# Shaping a nanobody against an Hpt domain

The target is an Hpt domain-containing protein from Hyphomicrobiales.

Target sequence: MPIDMQALEKLKRVMGGGDEDLRELIESFLEEAPTLITALEHAYAEADHAGARRAAHSLKSNARDMGAMELGETCACIEGCYVAGNLPAASDIGRAKALHAQAAIELSSMLRRGA

Starting nanobody, numbered sequentially along the chain: QVQLVESGGGLVQPGGSLRLSCAASGSDFIFLKAGWYRQAPGKQRELVAHIRLSGRIKYADSVKGRFTISRDNAKNTVYLQMNSLKPEDTAVYYCNERLLIITAGPGTTLTVIDSWGQGTQVTVSS

All structures here are computed, so every effect on binding is a prediction rather than a measurement.

## Across the three binding loops

What happens when the nanobody receives L32K, R52N and G55F?

Prediction: The design is expected to bind far more weakly, and no reliable complex emerges. In the parent sequence, Leu32 rests against target Leu30, and Arg52 forms a salt bridge with target Glu31. Adding charge at a hydrophobic contact and removing it from an ion pair could both hurt.

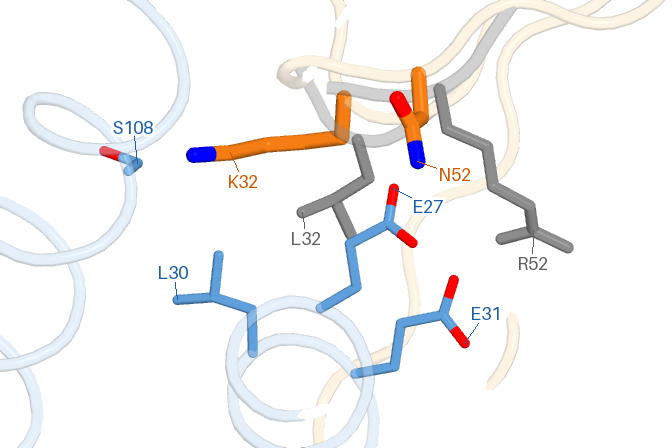
R52N and L32K, overlaid on the parent's pose near target Glu27, Leu30 and Glu31, with old side chains gray, new ones orange and target residues blue. Here and below, any dashes link polar atoms that lie close in one sampled model; the text follows the consensus of the predictions, so the two can differ.

How do I30L, I57T, L99V and L110A fare together?

Prediction: Computed affinity decreases sharply, leaving the pose uncertain. Binder positions 57 and 99 have no consistent contacts, but Ile30 lies against target Ala104, Ile105 and Ser108, and Leu110 against target His100 and Ala101. Reshaping one side chain and shortening the other may loosen the hold on this helix.

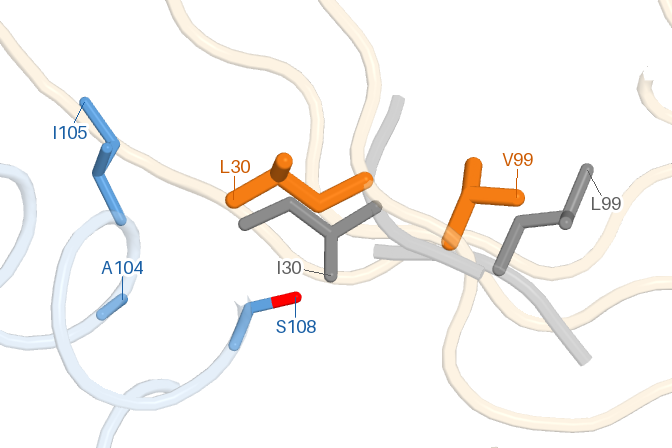
I30L and L99V, with target Ala104, Ile105 and Ser108.

What about L53I, R56F and T108I?

Prediction: These mutations are predicted to boost binding, and the design becomes the parent sequence. Binder Ile53 keeps leucine's contacts with target Ser108 and Leu111 and adds Glu27. Phe56 trades a salt bridge with target Glu24 for packing against Glu20 and Glu24, while Ile108 stays on target Ala101.

Nearby, binder Thr109 gains a hydrogen bond to target Lys97, and Arg52 loses its bridge to target Glu31. Better nonpolar packing may outweigh the lost ion pairs, though no single mutation can be credited.

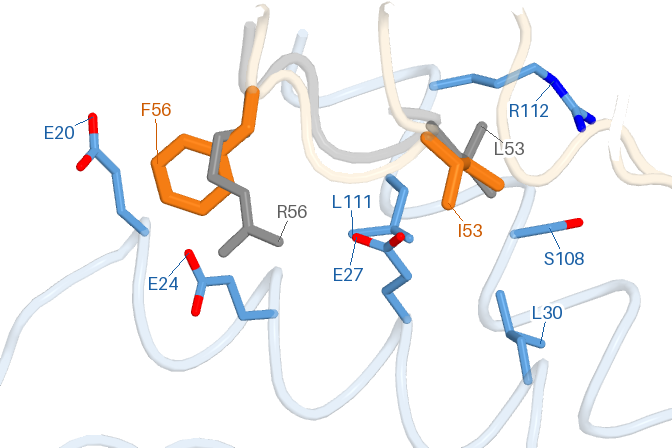
L53I and R56F, with target Glu20, Glu24, Glu27, Ser108 and Leu111.

Where do F31P, A104R, T109S and I113V lead?

Prediction: The nanobody is predicted to bind more tightly, so all four join the parent sequence. Pro31 meets target Arg112, where phenylalanine had no lasting contact, and binder Arg104 grazes target Ile105. Ser109 gives up the hydrogen bond to target Lys97, and position 113 stays off the interface. Proline might steady CDR1, but these mixed changes do not clearly explain the gain.

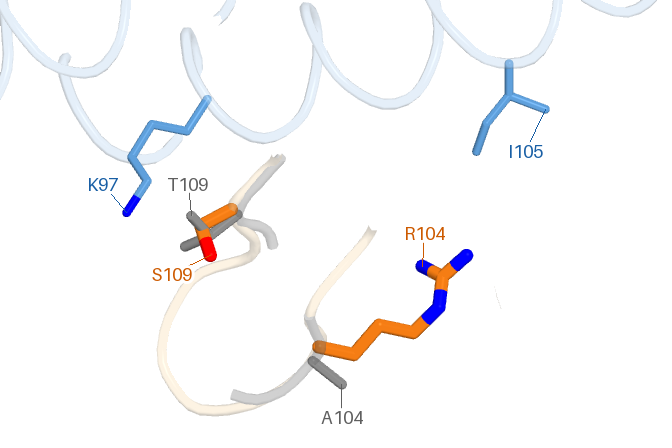
T109S and A104R, with target Lys97 and Ile105.

## Around CDR2 and the target's Glu27

What follows from I53N, S54T and G107R?

Prediction: Binding is predicted to diminish greatly, with no dependable pose. The parent's Ile53 sits against target Glu27, Ser108 and Leu111, where polar asparagine may fit poorly. Binder Ser54 hydrogen bonds to target Glu27 and makes a backbone hydrogen bond with Arg23; threonine's extra methyl could crowd that arrangement.

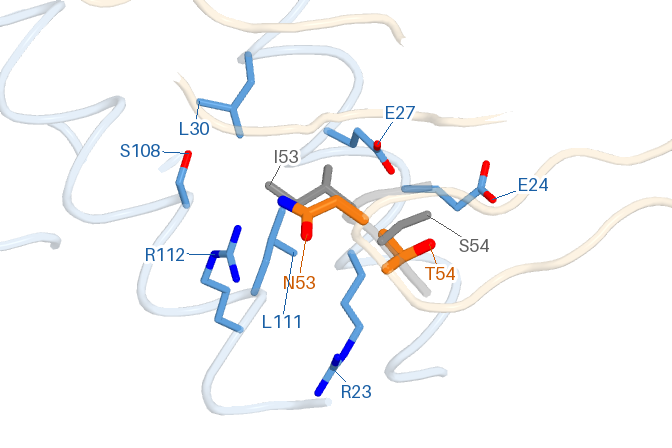
S54T and I53N, with target Arg23, Glu27, Ser108 and Leu111.

How does the interface respond to P31Q, S54H, G55Q and I108L?

Prediction: Modelled affinity decreases steeply. Binder His54 still hydrogen bonds to target Glu27, but lacks serine's backbone bond with Arg23. Gln31 and framework Asn73 both fall away from target Arg112, which Gln55 only brushes, and Leu108 loses target Ala98. The cost may be spread over several sites.

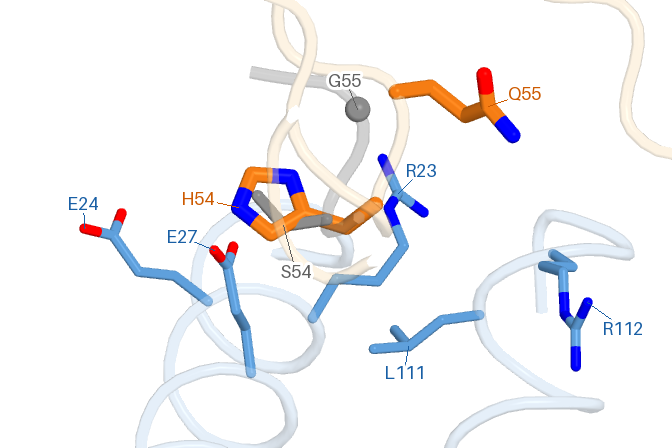
S54H and G55Q, with target Arg23, Glu27, Leu111 and Arg112.

What is the effect of I30V, P31W, R52N and G55E?

Prediction: Much weaker binding is expected, and the model finds no convincing placement. The parent's Arg52, now paired with target Glu27, again loses its charge, while Glu55 brings negative charge toward an acidic helix. Binder contacts from positions 30 and 31 to target Ala104, Ser108 and Arg112 may suffer too.

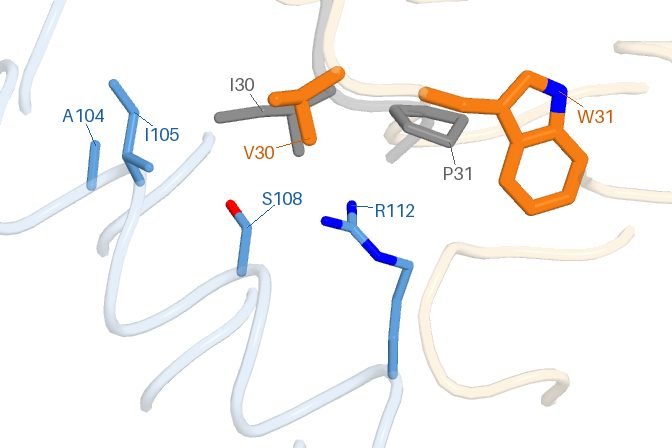
I30V and P31W, with target Ala104, Ser108 and Arg112.

What does F56H do alone?

Prediction: Computed affinity is essentially unchanged, and the parent sequence keeps Phe56. In this comparison either ring only skims target Glu24, suggesting that the position has become peripheral.

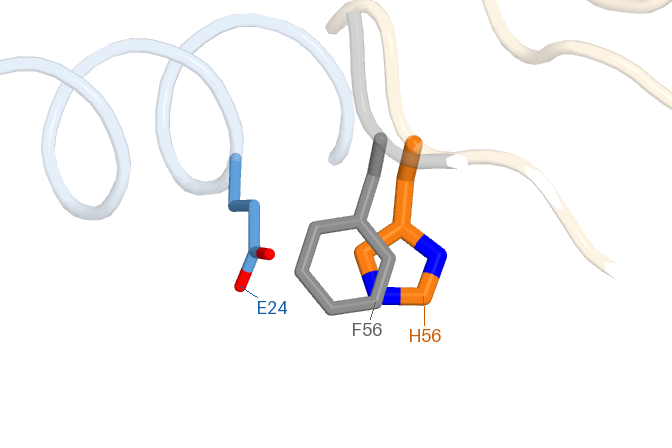
F56H, with target Glu24.

## The contacts of CDR2 and CDR3

How do R104A, I108D and L110A play out?

Prediction: The combination is predicted to diminish binding. Binder Asp108 keeps target Ala98 but loses Ala101. Ala110 only grazes target Pro34 and His100, where leucine covered His100 and Ala101, and position 104 loses its faint touch on target Ile105. The target's small Ala101 probably needs sizeable nonpolar partners to cover it.

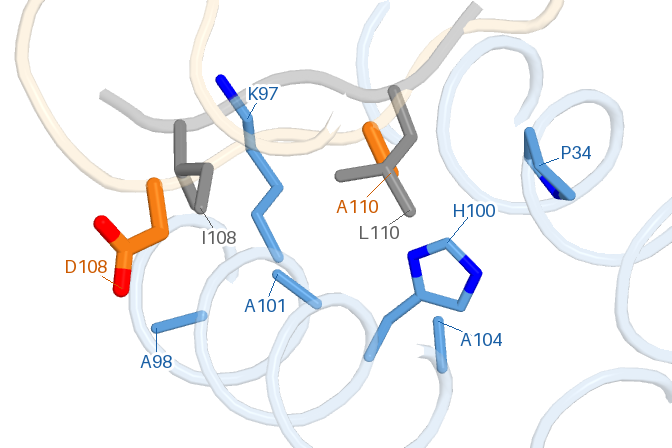
I108D and L110A, with target Pro34, Ala98, His100 and Ala101.

What comes of I53P, G55L and V112Y?

Prediction: This design is predicted to bind more weakly. Binder Pro53 retains target Glu27 but lets go of Ser108 and Leu111. Tyr112 loses valine's contact with target Pro34, and binder Arg98 loses its salt bridge to target Glu31. Leu55 reaches target Ala115, but the gains apparently do not compensate.

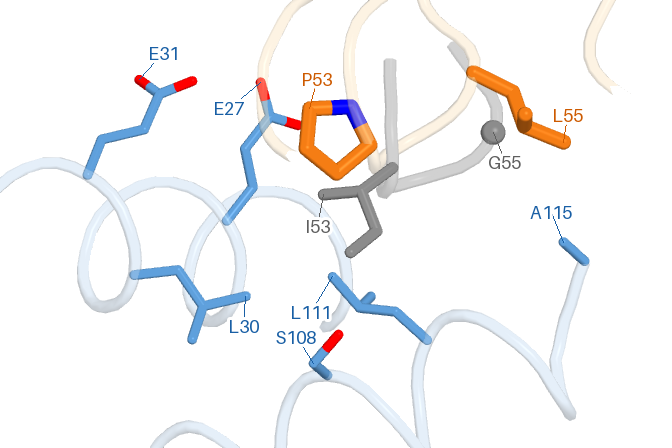
I53P and G55L, with target Glu27, Ser108, Leu111 and Ala115.

What does S54V change by itself?

Prediction: Modelled affinity decreases. Binder Val54 preserves the backbone hydrogen bond with target Arg23 and adds contact with Leu111, but has no hydroxyl to offer Glu27. Binder Leu32 and Arg98 also lose target Glu31, although Arg52 gains a bridge to target Glu24. Since threonine and histidine also appeared in poorer designs, serine's advantage probably combines hydrogen bonding with small size.

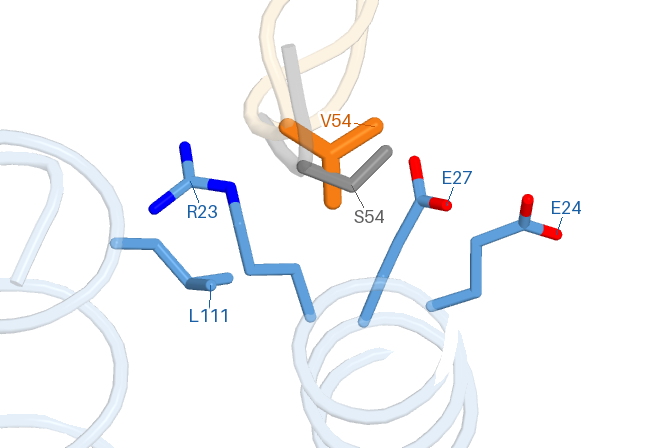
S54V, with target Arg23, Glu24, Glu27 and Leu111.

How do I30L, G107W and L110S compare with the parent sequence?

Prediction: They are predicted to diminish binding severely. Binder Leu30 keeps target Ser108 but loses Ala104, and Trp107 finds no regular partner. Ser110 hydrogen bonds to target His100 in place of leucine's packing against His100 and Ala101. One polar bond seems a poor exchange for that buried surface.

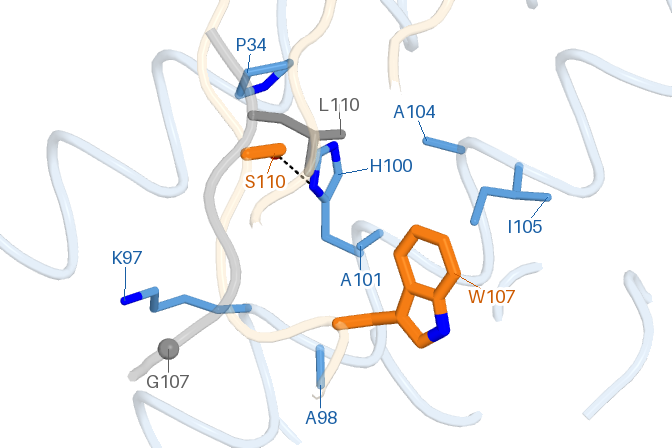
L110S and G107W, with target His100, Ala101 and Ala104.

What about V112A alone?

Prediction: Computed affinity increases, and the design becomes the parent sequence. Binder Ala112 gives up valine's contact with target Pro34, yet other contacts appear: binder Ile30 reaches target Ile105, Ile53 reaches target Leu30, and Ser54 adds a backbone hydrogen bond with target Glu27. A smaller side chain may let the nanobody settle more closely. Losing the Pro34 contact cannot be the whole explanation, since tyrosine lost it too.

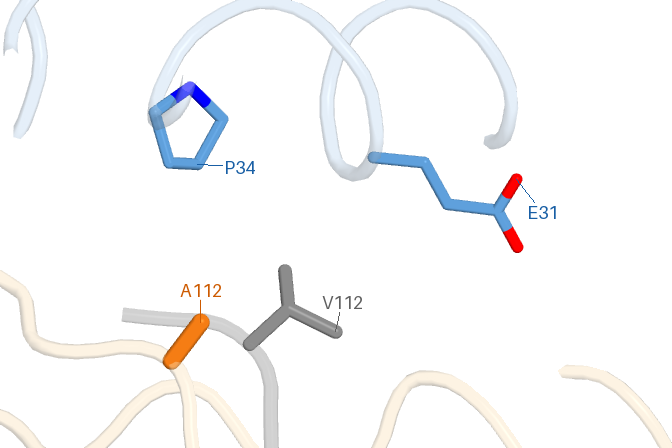
V112A, with target Glu31 and Pro34.

What do R52S, F56Y, I108K and L110V bring?

Prediction: The nanobody is predicted to bind far more weakly, without a trustworthy pose. Serine cannot replace Arg52's salt bridge to target Glu27. Lysine puts charge where binder Ile108 covers target Ala98, Ala101 and Ile105, and valine shortens the reach of position 110. Any of these could contribute.

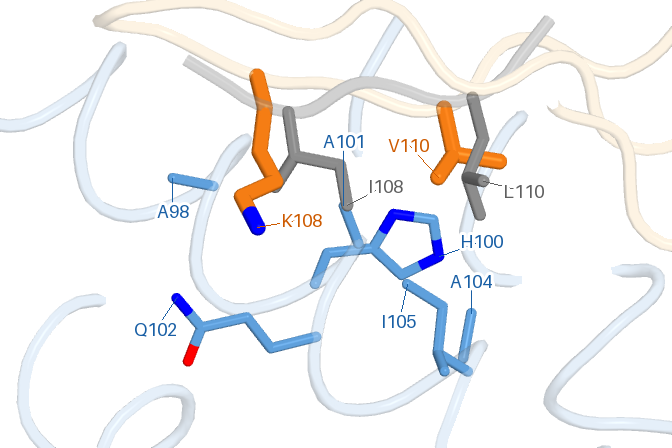
I108K and L110V, with target Ala98, His100, Ala101 and Ile105.

How does the design behave with P31A, I53E, S54G and L100E?

Prediction: Expected affinity decreases dramatically, and the complex has no well-defined pose. Glutamates replace binder Ile53, which touches target Glu27, Leu30, Ser108 and Leu111, and binder Leu100, which rests on target Pro34. Burying charge beside an acidic helix is probably costly, and Gly54 also removes the serine hydroxyl.

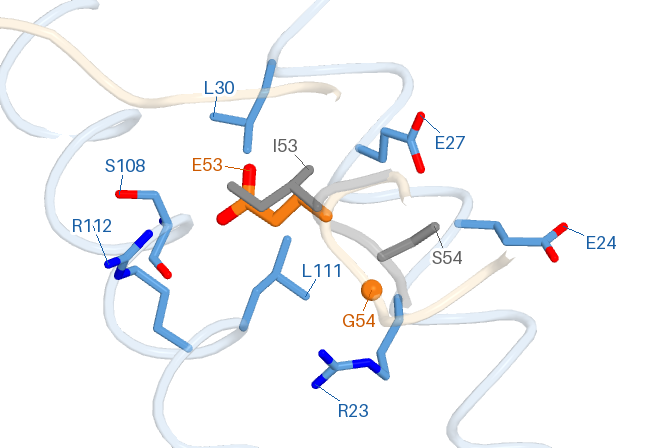
I53E and S54G, overlaid on the parent's pose near target Arg23, Glu27, Leu30 and Leu111.

## What this target wants

The best design carries F31P, L53I, R56F, A104R, T108I, T109S, V112A and I113V. It is predicted to bind far more tightly than the start, with a confidently modelled interface.

Its sequence: QVQLVESGGGLVQPGGSLRLSCAASGSDFIPLKAGWYRQAPGKQRELVAHIRISGFIKYADSVKGRFTISRDNAKNTVYLQMNSLKPEDTAVYYCNERLLIITRGPGISLTAVDSWGQGTQVTVSS

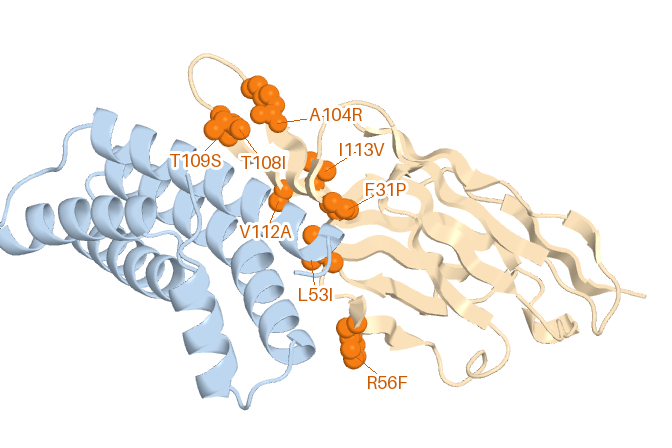
The whole final complex, with the target pale blue, the binder pale orange and side chains that differ from the start as orange spheres.

The predictions favor nonpolar coverage of the target's helices. Binder Ile30, Ile108 and Leu110 cover the stretch from target Ala98 to Ser108, with binder Ile102 also touching Ile105. Binder Ile53 spans target Leu30 and Leu111, Leu32 meets target Leu30 and Glu31, and Leu100 rests on target Pro34.

At target Glu27, they favor a positive Arg52 and a small, hydrogen-bonding Ser54 on the binder. Binder position 112 does better with alanine than valine, while position 56 accepts phenylalanine or histidine.

They argue against charged or polar replacements at the binder's hydrophobic contacts, shortening Leu110, removing Arg52's charge and replacing Ser54. Only the lessons at 54, 56 and 112 rest on single mutations; the rest are inferred from contacts and combined changes.